# Substitutions in a minibinder against a Kaustia mangrovi polymer-forming cytoskeletal protein

The target was a polymer-forming cytoskeletal protein from Kaustia mangrovi, possibly a single domain of it.

Target sequence: MTETLSAPRRFEESTRLLGTVSGNASIAPEVHFELDGTVTGDLTVERGAHAVIRGMVTGKLINLGGEVTVAGRVGSVIDTDPAHRTTLEPSAHVNGTAA

Starting binder sequence: SNKNREAITKLMEIAYEVIEEALKRKGVESPAAYERYRSIAFDLAWDAWQNGEFENFKSELESLLDEL

Backbone model:
């Protein structure tokens, strides 16, 4: 079952999201987040968070120092900590640029 | 901005319904099947959203999933 969640949404417990966040979202430290659905805004991964993006982020994926892997589609990727760069799998697409 | 968000949300709502119906019709409801069908739907929805071409999205997705 898929659900549409209102935004902004900060995920503070580990979650596998199959539905949609209709706006911006963020992932709190120590949280393991799996996106099999859609974020229709920006997704921010806080330091110490873990994220696997198999679905879609239409805006920016902003990695503030978490462990992030992208297999789906994101609008753009911003890494703020060079020691924790977002990993792009071969299937990933970044705003018209294949990884 | 709100219009763009509404458009992609509607495309994905359609996609989820088509996926569930296709998997139910084929009798295959495994995690791997869901992942494969969602991946196809995301690609098609992204392209439709970028091109502004929504009218054929549902039927095209149905055709792609039926061919699996």
């Amino acid at each position: 079952m898929t659900e549409t969640l209102s935004a902004p949404r900060r995920f503070e417990e580990s979650t596998r999201l199959l539905g949609t966040v209709s706006g911006n979202a963020s992932i709190a430290p120590e949280v393991h987040f799996e996106l099999d659905g859609t974020v229709t805004g920006d997704l921010t991964v806080e330091r110490g968070a873990h994220a696997v993006i198999r679905g879609m982020v239409t805006g920016k994926l902003i990695n503030l120092g978490g462990e992030v892997t992208v297999a789906g589609r994101v609008g753009s990727v911003i890494d703020t900590d060079p020691a924790h760069r977002t990993t792009l799998e071969p299937s990933a697409h970044v705003n018209g640029t294949a990884a | 901005s709100n219009k763009n968000r509404e458009a992609i949300t509607k495309l994905m709502e359609i996609a989820y319904e088509v996926i569930e119906e296709a998997l139910k019709r084929k009798g295959v409801e495994s995690p791997a099947a869901y992942e494969r069908y969602r991946s196809i739907a995301f690609d098609l929805a992204w392209d439709a959203w970028q091109n502004g071409e929504f009218e054929n999205f549902k039927s095209e997705l149905e055709s792609l999933l039926d061919e699996l």

Every structure and every gain, loss or tie described here was computed rather than measured.

## 1. R5->N/M12->T

Per the model, R5->N/M12->T probably left affinity about unchanged. The starting design, which served as the template, had no reliable binding mode. In the variant, both new helix 1 side chains formed hydrogen bonds, N5 to target T40 and T12 to target T38. These bonds brought no overall gain, and the template was retained.

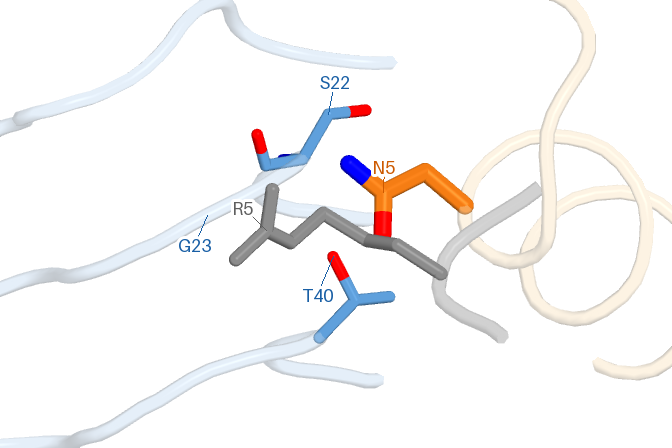
R5->N near target S22, G23 and T40, with the old side chain in gray, the new one in orange and target residues in blue. Dashes in these pictures mark polar contacts in a single prediction; the description keeps to bonds found in a majority of the models.

## 2. M12->L/F42->I

The M12->L/F42->I change seemed to hurt predicted binding. It placed branched aliphatic side chains in helix 1 and helix 2, replacing a flexible methionine and an aromatic ring. Neither design docked convincingly, so no contact could account for the decline, and the pair was discarded.

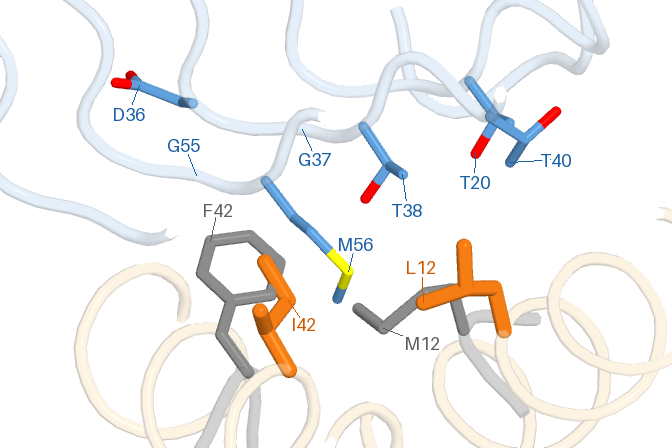
M12->L/F42->I with target T20, D36, G37, T38, T40 and M56.

## 3. M12->T

M12->T against the template was a tie in predicted binding, and the template stayed. Unlike variant 1, this design found no dependable position on the target. The comparison suggested that N5, alone or together with T12, had been responsible for the defined docking seen earlier.

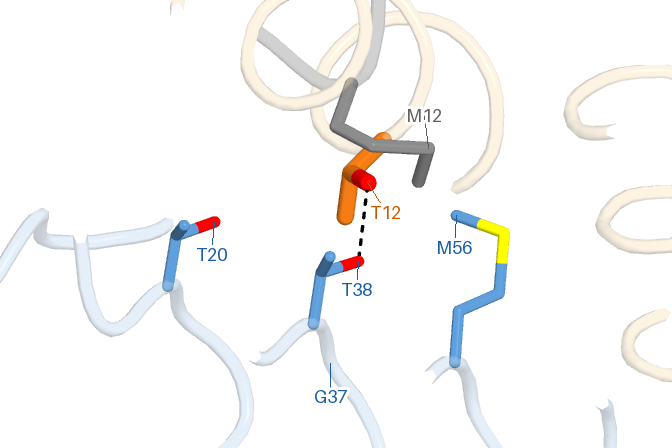
M12->T with target T20, G37, T38 and M56.

## 4. T9->V/R38->Q

According to the model, T9->V/R38->Q probably lowered affinity. The substitutions removed a hydroxyl from helix 1 and a positive charge from helix 2. With the binder's placement uncertain before and after, the loss could not be traced to either, and both were dropped.

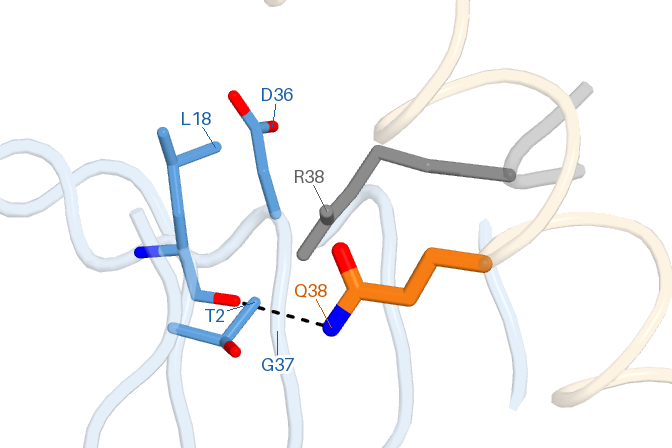
R38->Q with target T2, L18, D36 and G37.

## 5. E13->I/Y16->L

The E13->I/Y16->L change appeared to weaken modelled binding. An acid and a phenol on helix 1 became aliphatic groups incapable of side-chain hydrogen bonding. The added hydrophobicity yielded no credible interface from which to explain the result, and the template was kept.

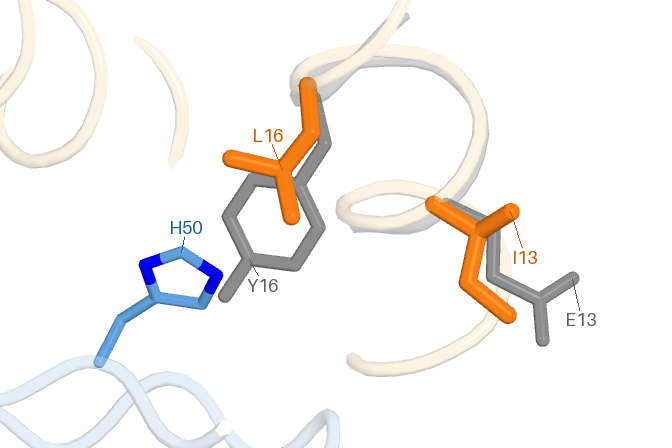
E13->I/Y16->L with target H50, the old binder superimposed on the new pose.

## 6. I8->T/W46->Y

In predicted binding, I8->T/W46->Y lost to the template. Each substitution made a hydrophobic residue smaller and more polar, at position 8 in helix 1 and position 46 in helix 2. Docking remained unresolved, leaving the cause open, and neither was carried forward.

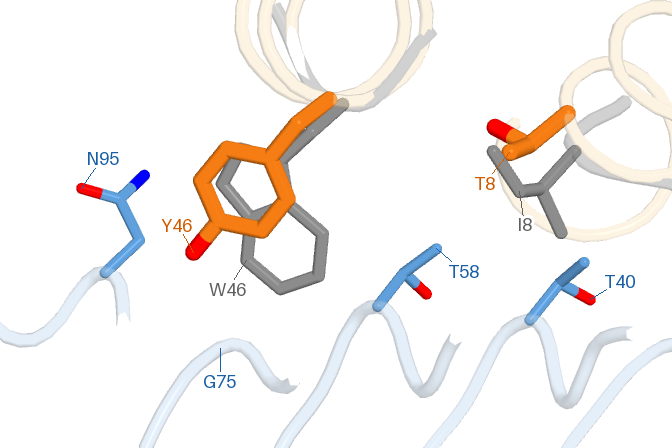
I8->T/W46->Y with target T40, T58, G75 and N95, the old binder superimposed on the new pose.

## 7. R5->N/F42->N

Per the model, R5->N/F42->N probably raised affinity, and the variant became the template. The binder now took up a defined position. N5 lay against target T40 and hydrogen-bonded to its backbone, while N42 rested on target M56.

N5 had been present in both well-docked variants, suggesting that its short amide suited the site at target T40. The gain itself could not be divided between the two substitutions.

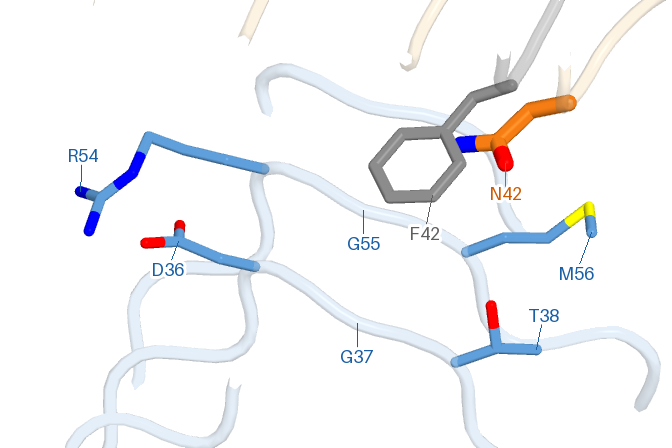
F42->N with target D36, G37, T38, R54, G55 and M56.

## 8. Y16->S/E20->W/D43->W

The Y16->S/E20->W/D43->W change seemed to hurt predicted binding severely, and it was rejected. In the template, binder Y16 had packed against target T2 and G37 and hydrogen-bonded to the side chain and backbone of target T38. Binder D43 had formed a salt bridge with target R73, whereas binder E20 had only grazed target M1 and T2.

The variant had no trustworthy binding mode. Serine lacks the reach of tyrosine and tryptophan cannot form a salt bridge, so either loss may have contributed, as may the added bulk.

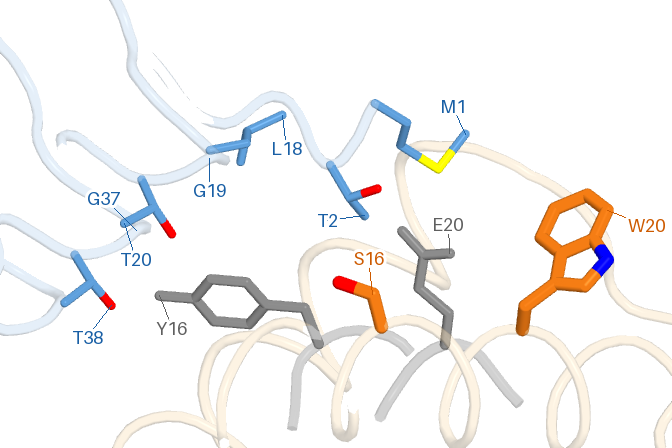
Y16->S/E20->W with target M1, T2, L18, T20, G37 and T38.

## 9. M12->A/N42->L

Between M12->A/N42->L and the template, the predicted advantage went to the template, which was retained. Binder M12 had packed on target T38 and M56, and N42 had also touched M56. The variant no longer docked reliably. Shortening M12 to a methyl group plausibly left target M56 less covered, although the effect of L42 was not separated from it.

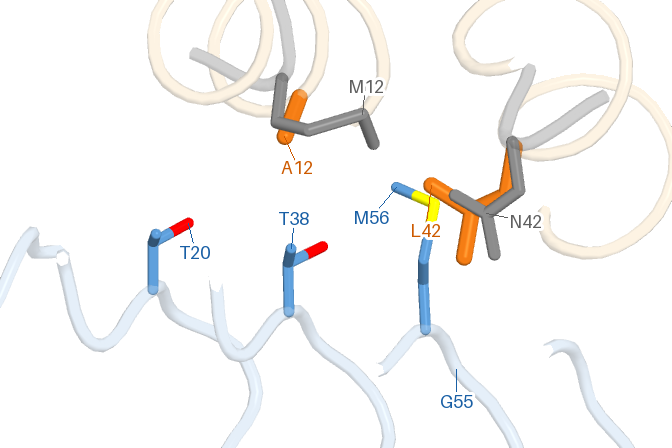
M12->A/N42->L with target T20, T38, G55 and M56.

## 10. I8->M

The model indicated that I8->M probably boosted affinity, and it was carried forward. Binder I8 had packed on target T40 and T58, whereas M8 packed on T40 and M56. Its longer, unbranched side chain apparently reached the hydrophobic target methionine, joining M12 and N42 there. This single substitution came out ahead even though binder T9 lost a hydrogen bond to target T40.

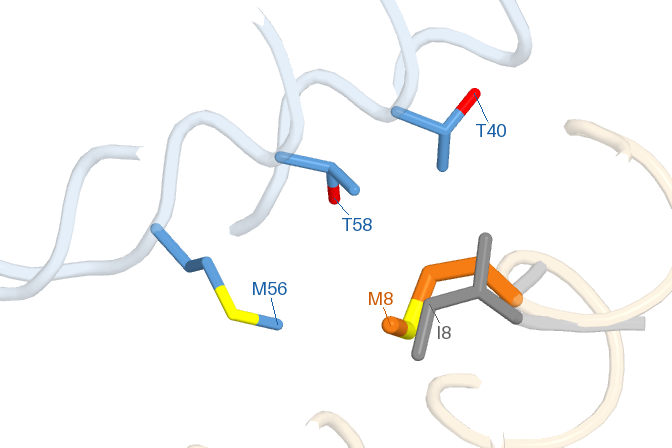
I8->M with target T40, M56 and T58.

## 11. N5->T/R38->K

The N5->T/R38->K change appeared to reduce predicted affinity and was not kept. T5 touched target T40, as N5 had. Binder R38 had packed on target D36 and R54 and bonded to the R54 backbone despite their like charges. K38 made only a hydrogen bond to the D36 backbone.

Elsewhere, binder E35 approached the similarly acidic target D36, binder Y16 left target G37, and binder W46 exchanged target N95 for M56. Reduced packing and acid repulsion were possible causes, but neither substitution was tested alone.

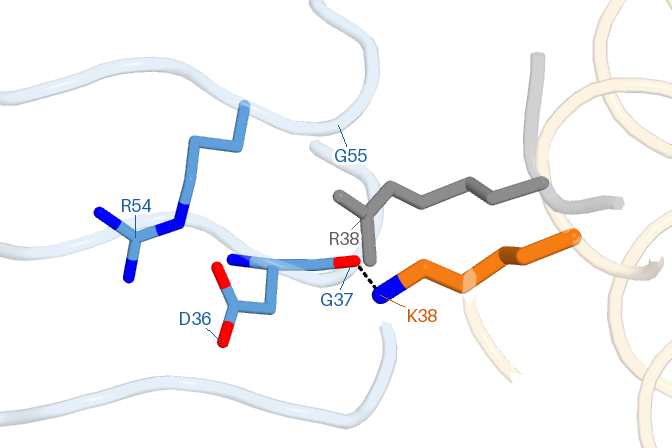
R38->K with target D36, G37, R54 and G55.

## 12. Y16->I

Y16->I fell behind the template in computed binding and was discarded. The tyrosine had packed on target T2 and G37 and hydrogen-bonded to target T38, but the isoleucine merely brushed target T2 and T20. Binder E13 also lost its bond to target T4, and binder R38 drew away from target R54.

New contacts of binder M12 with target T20 and binder E35 with target R16 did not compensate, and E35 again neared target D36. The site seemed to favor a long aromatic side chain with a polar tip, consistent with the losses in variants containing L16 or S16.

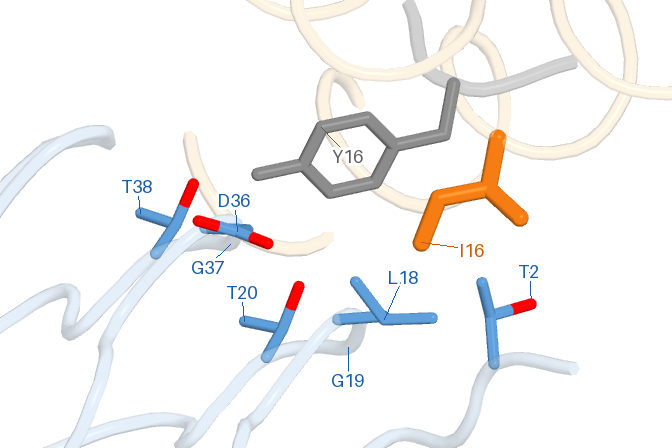
Y16->I with target T2, L18, T20, G37 and T38.

## 13. K3->M/M12->E

Per the model, K3->M/M12->E probably lowered affinity sharply. Binder K3, in the N-terminal loop, had made no persistent contact, while M12 had packed on target T38 and M56. The variant lost its defined docking and was rejected. Placing a carboxylate against that uncharged patch, at the cost of stripping its water, was the likelier cause, though it was not isolated.

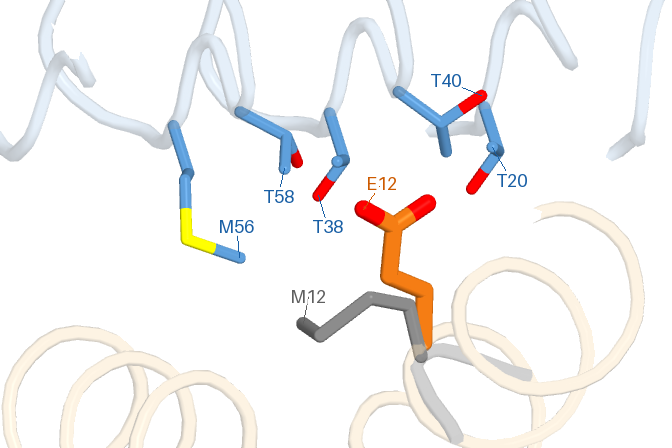
M12->E with target T20, T38, T40, M56 and T58, the variant superimposed on the earlier design's pose.

## 14. N42->F/L68->A

The N42->F/L68->A change seemed to help predicted binding, giving a new template. N42 had touched only target M56, but the restored phenylalanine spread across target D36, G37, G55 and M56. Glycines leave backbone exposed, which can suit a flat ring. Position 68 made no lasting contact in either form, so F42 was the more plausible contributor. This also suggested that variant 7 had not owed its gain to N42.

Binder M8 added contact with target T58, and binder Y16 shifted from target G37 and the T38 side chain to the L18 backbone. Binder R38 traded one like-charged target neighbor, R54, for another, R16.

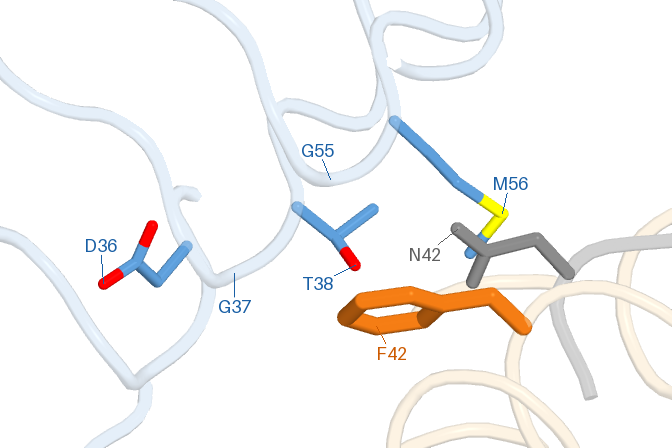
N42->F with target D36, G37, T38, G55 and M56.

## 15. E35->D/S39->Q

Between E35->D/S39->Q and the template, the predicted advantage went to the variant, which was adopted. Neither original helix 2 residue had engaged the target steadily. D35 formed a salt bridge with target R16, perhaps offsetting the nearby positive charge of binder R38, and the longer Q39 reached the backbone of target R54 with a hydrogen bond. Either interaction could have outweighed the contact lost between binder W46 and target G75.

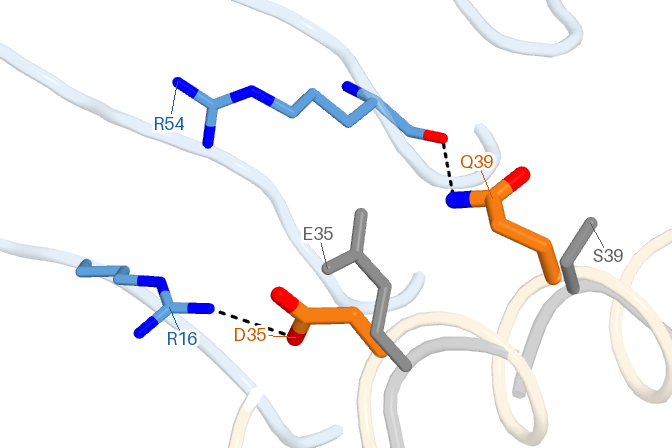
E35->D/S39->Q with target R16 and R54.

## 16. N5->Y/M12->S/A22->V

According to the model, N5->Y/M12->S/A22->V probably weakened binding, so the template stood. Y5 extended the contact at target T40 to target S22, G23 and G41. S12 replaced packing on target M56 with a hydrogen bond to target T38, and binder position 22 stayed out of the interface.

Binder Y16 moved from target L18 to G19, T20 and G37, and the interactions just gained by binder D35 and Q39 disappeared. Broader contact along helix 1 thus appeared to come at the expense of helix 2.

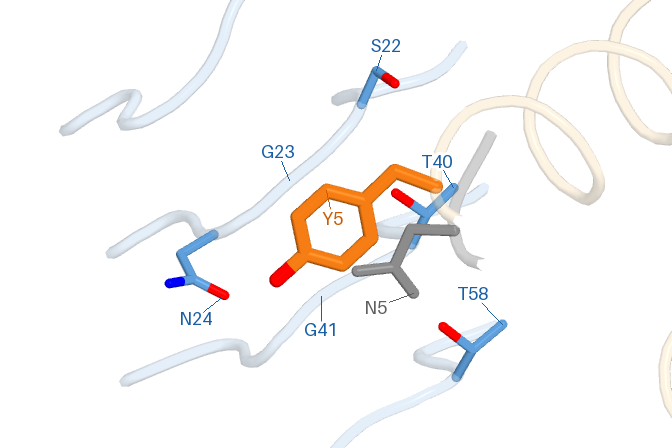
N5->Y with target S22, G23, N24, T40, G41 and T58.

## 17. N5->T/W46->S

The N5->T/W46->S change seemed to hurt modelled affinity greatly and was dropped. Binder N5 had touched target T40, and W46 had covered target M56, V57, T58, R73 and V74. The variant could no longer be placed with confidence. Because T5 had been compatible with docking in variant 11, removal of the large indole was the more likely reason.

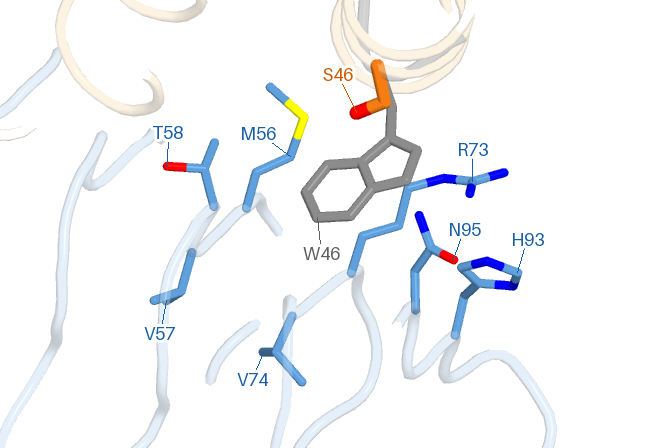
W46->S with target M56, V57, T58, R73 and V74, the variant superimposed on the earlier design's pose.

## 18. E13->A/S30->T/F54->Y

E13->A/S30->T/F54->Y outperformed the template in predicted binding and replaced it. Binder E13 had hydrogen-bonded to target T4, whereas A13 made no stable contact. Binder loop positions 30 and 54 had no steady target partner before or after. The contacts did not explain the gain, although they indicated that the bond to target T4 was dispensable.

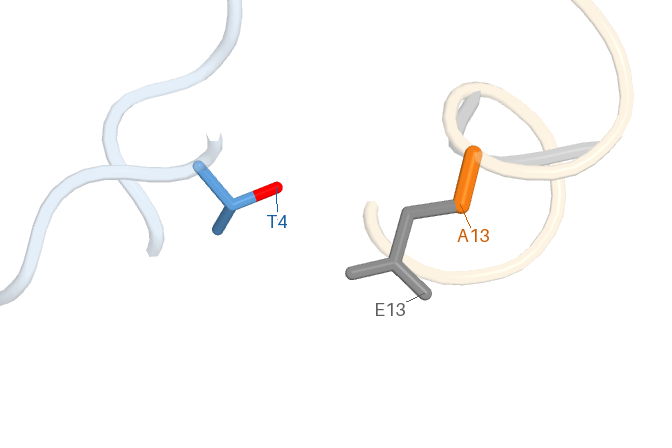
E13->A with target T4.

## 19. S1->W/A45->M

Per the model, S1->W/A45->M probably caused a large drop in affinity, and it was not retained. Binder S1 had made no sustained contact, while A45 in helix 2 had lightly touched target M56. The variant lacked a reliable binding mode. A methionine at position 45 may have crowded the binder side chains already surrounding target M56, although an effect of W1 could not be excluded.

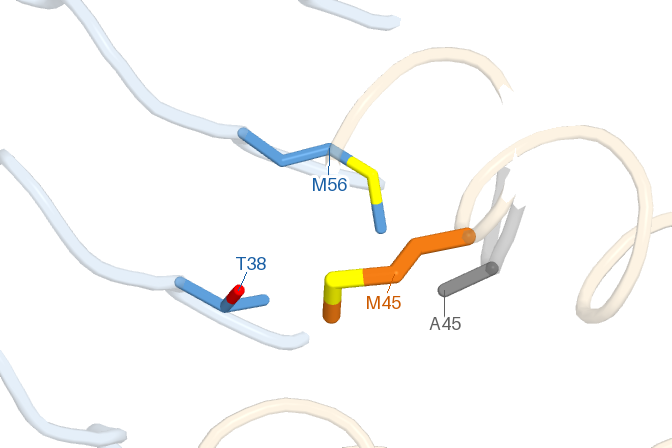
A45->M with target T38 and M56.

## Final design and target preferences

Variant 18 was the best design, with a confidently modelled interface and far better predicted binding than the start. It carried R5->N/I8->M/E13->A/S30->T/E35->D/S39->Q/F54->Y/L68->A, position 42 having returned to phenylalanine.

Final binder sequence: SNKNNEAMTKLMAIAYEVIEEALKRKGVETPAAYDRYRQIAFDLAWDAWQNGEYENFKSELESLLDEA

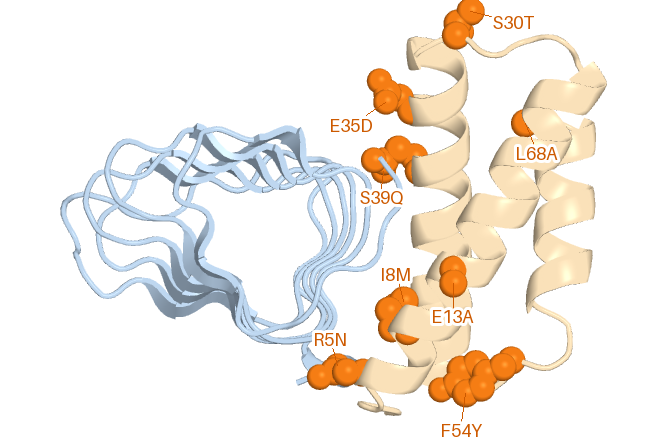
The final complex, with the target in pale blue, the binder in pale orange and side chains differing from the start as orange spheres.

The predictions favored hydrophobic coverage of target M56 from both helices. Flexible methionines at binder positions 8 and 12 supplied it from helix 1. From helix 2, aromatic F42 lay over target G37 and G55, and W46 spanned target M56 to T58 and R73 to G75, with binder W49 adding contact at T58.

Around this core, the model favored polar groups matched to their partners. Binder N5 hydrogen-bonded to target T40 and T58, and binder T9 to target S22 and T40. Binder Y16 combined ring packing with a bond to the target L18 backbone. Binder R38 and Q39 bonded to the backbone of target D36 and R54, respectively, and binder Q50 to target T97. Acidic residues at binder positions 35 and 43 paired with target R16 and R73.

The predictions argued against an aliphatic residue at binder position 16, which was tested alone. Less directly, from combined substitutions, they disfavored a charged or very small residue at 12, a smaller one at 46, loss of the acid at 43, and added bulk at 5 or 45.